The target was an ATP-dependent DNA ligase from an unclassified Mesorhizobium, or possibly one domain of it.

Target sequence: MDIIGVLREAGKPPMVLMADKGRYMGGAFVTFKADKRQALWDRVQGKVGAPPPKGMAKQKAEWLKPGLVGRVKFLKGEETLRHASLKDFREK

Starting minibinder: SNIYFIREIVIEKDGKEIFLAVLEEDGKYFVYTFDGLDISIDSAKTKNEAIKEFKKIAKENGKEIED

Predicted starting complex, target first:
């Protein structure tokens, strides 16, 4: 599943925004410990600067260039993520 | 840090699903909404304040939550 954006505000739980084959699925919480979380942010930093995807300009987020993917744990949902958490990430 | 879902509900209104929750992370409380497009996370001062806001949002979307 593609990581297309990041929601990060001081004092709030961080999230990655996920898409599957171009379809926006929603957000996944980043629950990593400090060192793995920083590793994720370092990869994110190199990809920040993409325009918002079509229809998503109202969502305030750091939008990412392609190439970052993640594995998401979530409860069974049909079209959108609800209880999702990011379990792993890599560059493609 | 772990995220705990203290309260949660899915509200279906006009063919649209809204996921609404009270979250806890590191002793801090938040109200989370996701309507299939927009995500909102708002801080609350206390657990009880978060639950109050949760009930308010649910009622605004046609769902009465028990005390």
């Amino acid at each position: 599943m593609d990581i297309i954006g990041v929601l990060r505000e001081a004092g709030k739980p961080p999230m990655v925004l996920m898409a599957d084959k171009g379809r926006y699925m929603g957000g996944a919480f980043v629950t990593f410990k400090a060192d793995k979380r920083q590793a994720l942010w370092d990869r994110v930093q190199g990809k920040v600067g993409a325009p918002p995807p079509k229809g998503m300009a109202k969502q305030k987020a750091e939008w990412l260039k392609p190439g970052l993917v993640g594995r998401v744990k979530f409860l069974k949902g049909e079209e959108t993520l609800r209880h999702a958490s990011l379990k792993d990430f890599r560059e493609k | 840090s772990n995220i705990y879902f203290i309260r949660e509900i899915v509200i279906e209104k006009d063919g649209k699903e809204i996921f609404l929750a009270v979250l806890e992370e590191d002793g801090k409380y938040f109200v989370y909404t996701f309507d299939g497009l927009d995500i909102s996370i708002d801080s609350a001062k206390t657990k009880n304040e978060a639950i109050k806001e949760f009930k308010k949002i649910a009622k605004e979307n046609g769902k009465e939550i028990e005390d």

None of these binders was made or tested; every structure and every effect on binding is a prediction.

With binder serine 1 changed to leucine and leucine 37 to lysine, the modelled complex seemed more loosely bound than the start. Position 1 lost its backbone hydrogen bond to target Thr31, and binder Phe34 came off target Tyr24. Loop position 37 only grazed the target before and after. The lost contacts may explain the decline, and the start remained the running best.

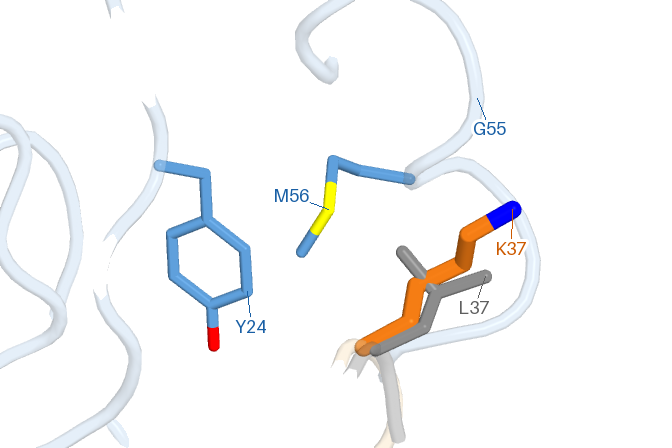
Binder leucine 37 to lysine beside target Tyr24, Gly55 and Met56, with the old side chain gray, the new one orange and target residues blue. Dashes in these pictures mark polar contacts in a single prediction; the text counts only contacts that most of the models share.

Changing binder isoleucine 3 to aspartate, isoleucine 41 to alanine and lysine 47 to proline seemed to hurt predicted binding badly. Ile3 had rested on target Phe29 and Thr31, and Ile41 on target Lys12 and Met15, but the variant could not be placed reliably. Lost hydrophobic surface could be responsible, as could a proline in the binder's helix.

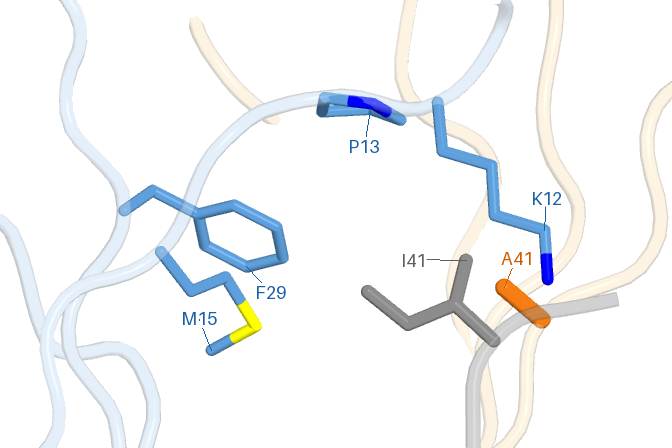
Binder isoleucine 41 to alanine, with target Lys12, Pro13, Met15 and Phe29.

Following binder valine 10 to aspartate and isoleucine 41 to aspartate, predicted affinity fell far below the running best. Valine had leaned on target Arg82 and isoleucine on target Lys12 and Met15. No convincing complex emerged, perhaps because burying a carboxylate beside methionine is costly.

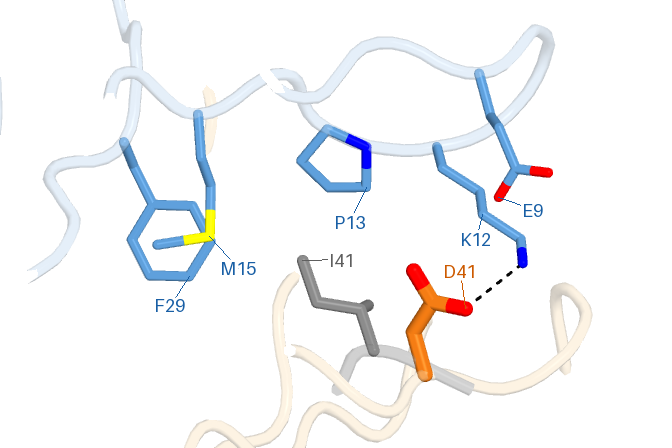
Binder isoleucine 41 to aspartate, with target Glu9, Lys12 and Met15.

After binder phenylalanine 19 to threonine, phenylalanine 30 to arginine and isoleucine 39 to valine, binding was expected to be much looser. The original side chains had covered three target patches: Arg82 and His83, Gly11 through Pro13, and Leu7 and Met15. With all three disturbed and the binder's placement uncertain, no single substitution could be blamed.

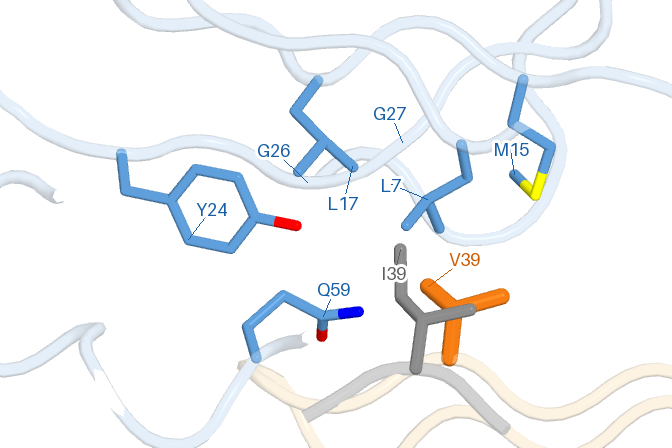
Binder isoleucine 39 to valine, with target Leu7, Met15, Leu17 and Gln59.

The variant with binder leucine 23 to alanine, phenylalanine 30 to tyrosine and isoleucine 41 to phenylalanine looked, in prediction, much worse than the running best. Leu23 had touched target Phe29, while the other two shared target Lys12. Shrinking one side chain and enlarging two may have spoiled the fit, though there was no dependable structure to show it.

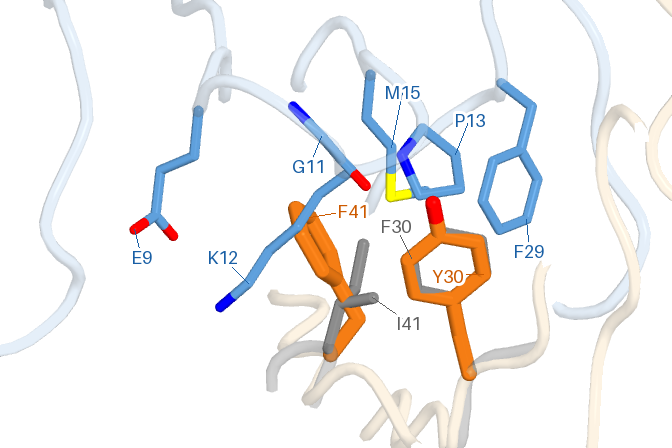
Binder isoleucine 41 to phenylalanine and phenylalanine 30 to tyrosine, laid onto the earlier pose beside target Lys12, Pro13 and Met15.

With binder isoleucine 39 to tyrosine, isoleucine 41 to aspartate and lysine 63 to tyrosine, the computed complex seemed far more loosely bound. Both isoleucines had combined backbone hydrogen bonds to the target with packing against its Met15, whereas position 63 had no stable contact. The variant found no clear orientation, plausibly because bulk and charge disrupted that binder strand.

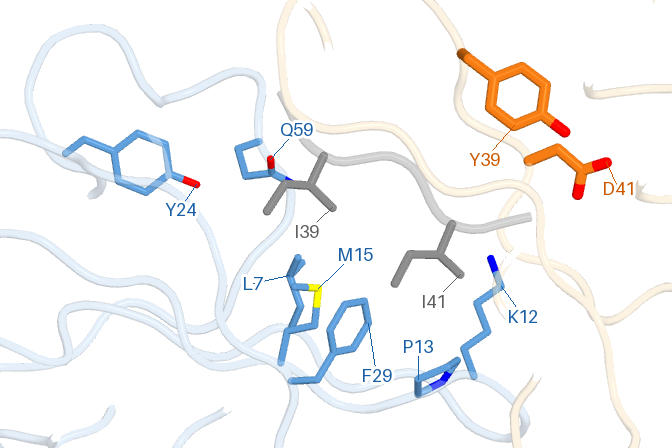
Binder isoleucine 39 to tyrosine and isoleucine 41 to aspartate, laid onto the earlier pose beside target Leu7, Lys12 and Met15.

Changing binder phenylalanine 19 to tyrosine and aspartate 38 to asparagine seemed to help predicted binding. The ring at 19 stayed against target Arg82 but left His83, and position 38 still only brushed target Lys58 and Gln59. These contacts did not explain the gain. Both substitutions were carried into the new running best.

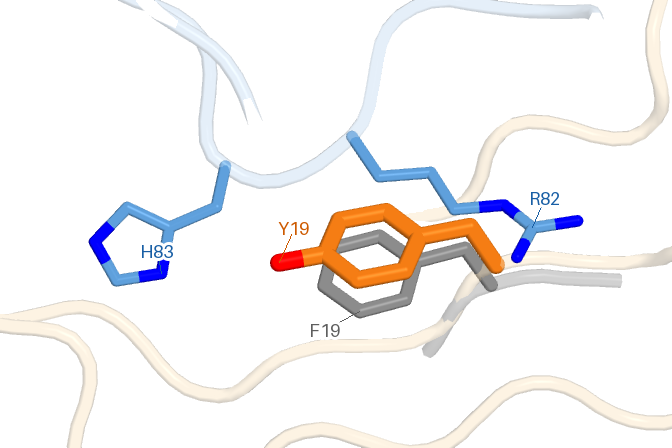
Binder phenylalanine 19 to tyrosine, with target Arg82 and His83.

Following binder serine 1 to threonine and phenylalanine 5 to tyrosine, computed affinity dropped sharply from the running best. Thr1 gained a backbone hydrogen bond to target Thr31, but the ring at 5 lost target Phe29 and kept only His83. The added hydroxyl may have been poorly suited to that aromatic contact.

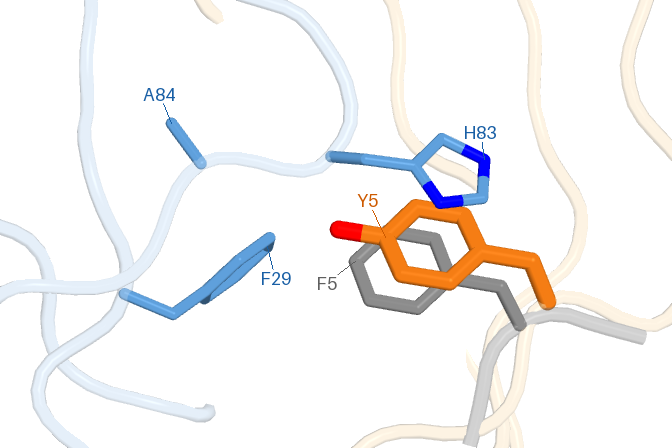
Binder phenylalanine 5 to tyrosine, with target Phe29, His83 and Ala84.

After binder phenylalanine 5 to aspartate, tyrosine 19 to leucine and tyrosine 32 to phenylalanine, the binder was predicted to hold much more loosely. Together, the three rings had covered target Met15, Phe29, Arg82 and His83. Losing two of those broad faces may be why no trustworthy arrangement remained.

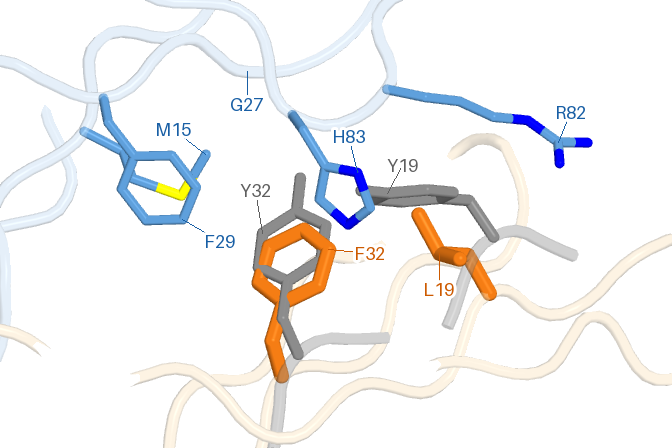
Binder tyrosine 32 to phenylalanine and tyrosine 19 to leucine, with target Met15, Phe29, Arg82 and His83.

The variant with binder glutamate 8 to arginine, tyrosine 19 to tryptophan and asparagine 38 to tyrosine was modelled as a far worse binder than the running best. Tyr38 gained a hydrogen bond to the backbone of target Gly55 and packed against Lys58 and Gln59, while binder Trp19 reached target His83. However, position 8 lost its hydrogen bond to that histidine, binder Val10 left target Arg82, and binder Ile41 stopped packing against target Lys12. The new contacts apparently could not repay those losses.

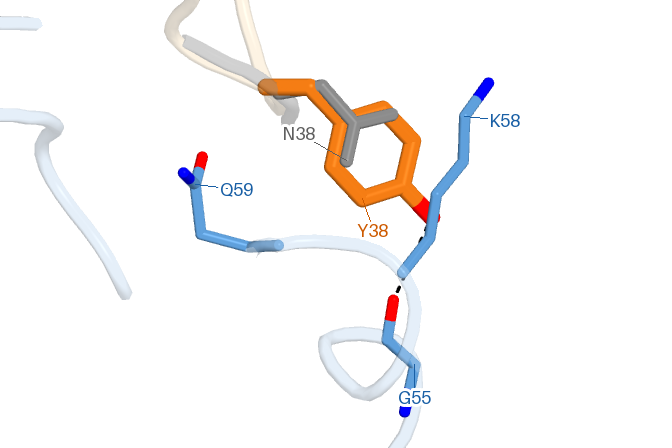
Binder asparagine 38 to tyrosine, with target Gly55, Lys58 and Gln59.

With binder isoleucine 3 to glutamate, phenylalanine 5 to tyrosine and phenylalanine 34 to arginine, the predicted complex seemed much more loosely bound. Positions 3 and 5 had shared target Phe29, and position 34 had lain across target Tyr24 through Gly26 and Thr80. Making all three more polar may have weakened that packing, but the variant's position was too uncertain to tell.

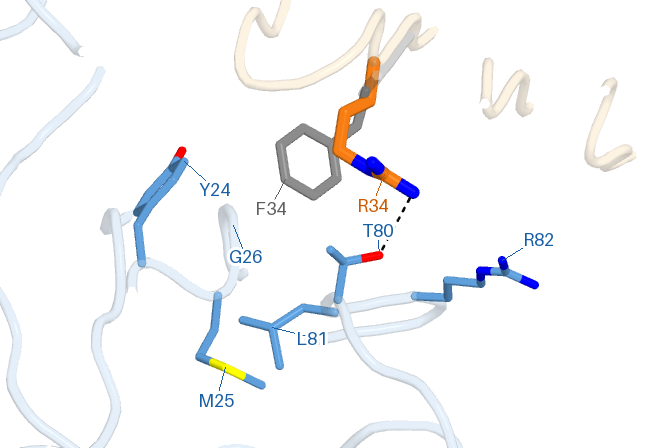
Binder phenylalanine 34 to arginine, with target Tyr24, Met25, Gly26 and Thr80.

Changing binder glutamate 17 to arginine, glutamate 25 to tryptophan and lysine 56 to glutamate seemed to improve computed binding. Glu17 had paired with target Arg82 but sat near the like charge of target Glu78; arginine formed a salt bridge with Glu78 instead. Position 25, which had touched only target Pro13, now spread its indole across Gly11 through Pro14. Binder Ile3 and Ile41 also gained target Pro13, while position 56 made no lasting contact. Charge matching and broader packing may both have helped, and all three substitutions joined the running best.

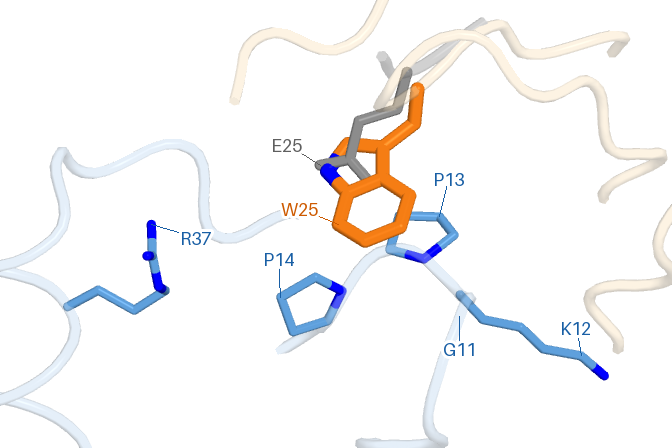
Binder glutamate 25 to tryptophan, with target Gly11, Lys12, Pro13 and Pro14.

Following binder glutamate 8 to aspartate, phenylalanine 34 to aspartate and glutamate 53 to lysine, predicted affinity rose above the running best. The shorter acid at 8 kept its hydrogen bond to target His83 and added a salt bridge to Arg82. Position 34 gave up its wider packing but stayed against target Tyr24 and gained a hydrogen bond to it. Binder Arg17 switched from target Glu78 to Glu79, and binder Val10 gained target Glu78 and Thr80; position 53 had no regular partner. The new polar links probably outweighed the lost packing, and this variant became the running best.

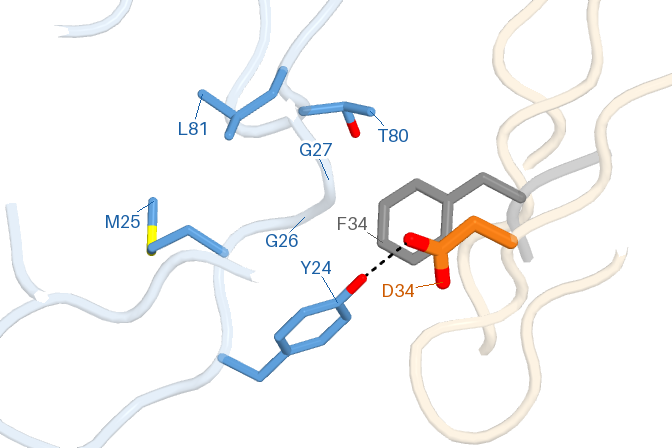
Binder phenylalanine 34 to aspartate, with target Tyr24, Met25, Gly26 and Thr80.

After binder glycine 36 to methionine, leucine 37 to isoleucine and isoleucine 41 to alanine, looser binding was expected. Met36 settled against target Tyr24 and Met25, but position 37 eased away from target Gly55. Alanine kept the backbone hydrogen bond to target Lys12 while losing Pro13 and Phe29, suggesting that the side chain at 41 mattered as well as its backbone.

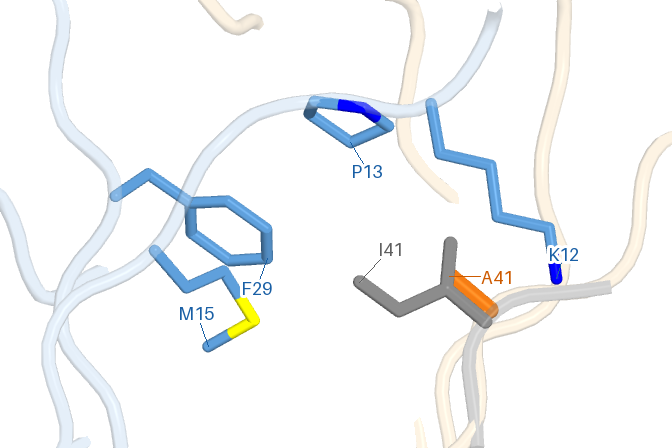
Binder isoleucine 41 to alanine, with target Lys12, Pro13, Met15 and Phe29.

The variant with binder valine 10 to alanine, tyrosine 19 to phenylalanine and isoleucine 41 to phenylalanine looked, as computed, far weaker than the running best. Ala10 lost target Glu78 and Thr80 and scarcely reached Arg82. Without its hydroxyl, position 19 lost the hydrogen bond it had by then formed to the backbone of target His83. Binder Phe41 added packing against target Lys12 and Met15, but binder Asp34 lost its bond to target Tyr24. Extra bulk at 41 seemingly could not compensate.

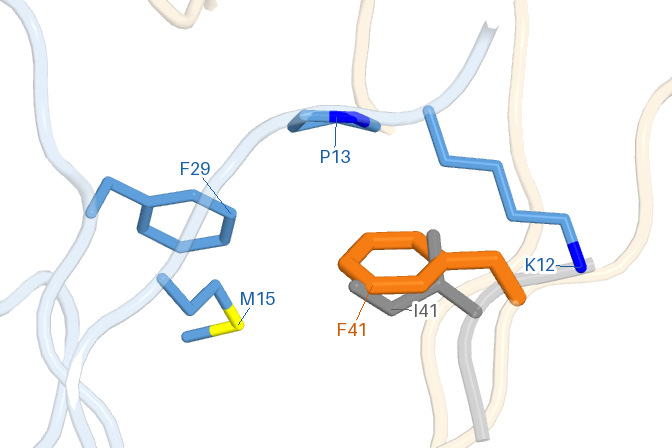
Binder isoleucine 41 to phenylalanine, with target Lys12, Pro13, Met15 and Phe29.

With binder aspartate 8 to arginine and tyrosine 19 to phenylalanine, the modelled complex seemed far less tightly bound. Both positions had engaged target Arg82 and His83, and now neither held a consistent contact. Binder Val10 also slipped off target Glu78 and Arg82. Setting arginine against arginine while removing a hydrogen bond plausibly opened this side of the interface.

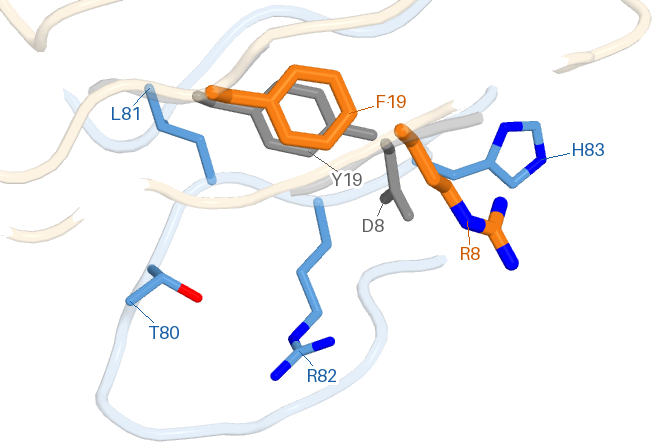
Binder tyrosine 19 to phenylalanine and aspartate 8 to arginine, with target Thr80, Arg82 and His83.

Changing binder tryptophan 25 to phenylalanine and isoleucine 39 to leucine seemed to hurt predicted binding. The smaller ring no longer reached target Gly11. Leucine kept target Leu7 and the backbone bond to Gln59, but traded target Leu17 and Tyr24 for Met15. Both side chains remained hydrophobic, so size and shape were the likelier problem.

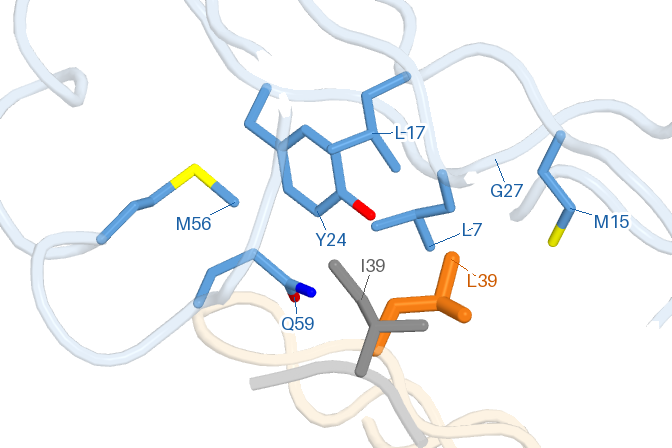
Binder isoleucine 39 to leucine, with target Leu7, Met15, Leu17, Tyr24 and Gln59.

Following binder aspartate 8 to tryptophan, leucine 23 to isoleucine and phenylalanine 30 to leucine, modelled affinity decreased steeply from the running best. Tryptophan still touched target His83, but the hydrogen bond and the salt bridge to Arg82 were gone. Position 23 kept target Phe29, while position 30 kept target Pro13 and lost Lys12. The missing acid was a likely contributor.

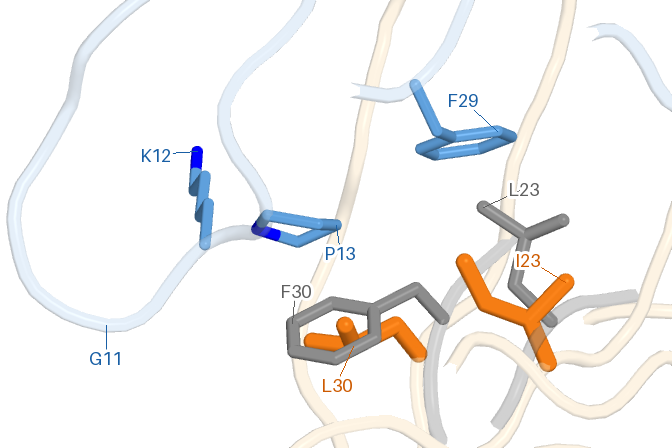
Binder phenylalanine 30 to leucine and leucine 23 to isoleucine, with target Lys12, Pro13 and Phe29.

After binder aspartate 8 to asparagine, leucine 37 to lysine and asparagine 38 to threonine, the binder was predicted to bind more loosely. Asn8 lost target Arg82 and only skimmed His83. Position 37 loosened from target Gly55, although position 38 gained packing against target Gln59. Because asparagine is about the size of aspartate, the lost contacts pointed to a role for the charge at 8.

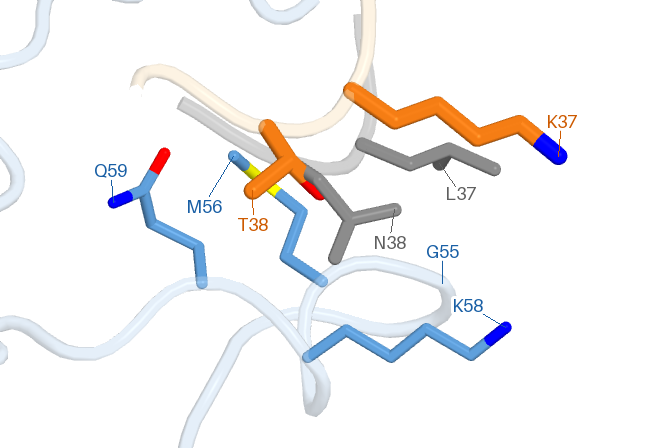
Binder leucine 37 to lysine and asparagine 38 to threonine, with target Gly55, Met56, Lys58 and Gln59.

The best design overall carried Asp8, Arg17, Tyr19, Trp25, Asp34, Asn38, Lys53 and Glu56. It was predicted to bind far better than the start, with a confidently modelled interface.

Its sequence was: SNIYFIRDIVIEKDGKRIYLAVLEWDGKYFVYTDDGLNISIDSAKTKNEAIKKFKEIAKENGKEIED

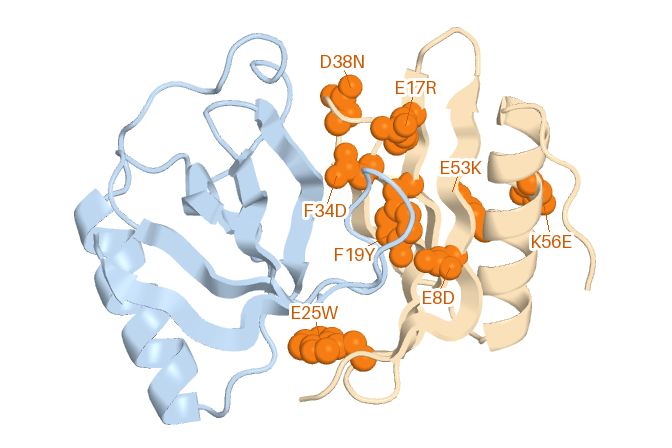
The final complex, with the target pale blue, the binder pale orange and side chains that differ from the start as orange spheres.

Substitutions always came in groups, so the preferences at individual positions remain inferences. Against target Glu78 through His83, the predictions favored matched charges and hydrogen bonds: a short acid at binder position 8, arginine at 17 and tyrosine at 19, with valine at 10 for packing. Over target Gly11 through Pro14, they favored broad rings, binder Trp25 and Phe30. Beside target Tyr24, a hydrogen-bonding aspartate could replace the ring at binder position 34.

Around target Met15 and Phe29, they favored keeping the largely hydrophobic set of binder Ile3, Phe5, Leu23 and Tyr32. They also favored isoleucine at binder positions 39 and 41, where packing accompanied backbone hydrogen bonds to target Gln59 and Lys12; every variant replacing either fared worse. The things to avoid, by these predictions, were charges in those hydrophobic positions, loss of the acid at 8 or the tyrosine at 19, and new loop contacts gained at the expense of those made by the binder's strands.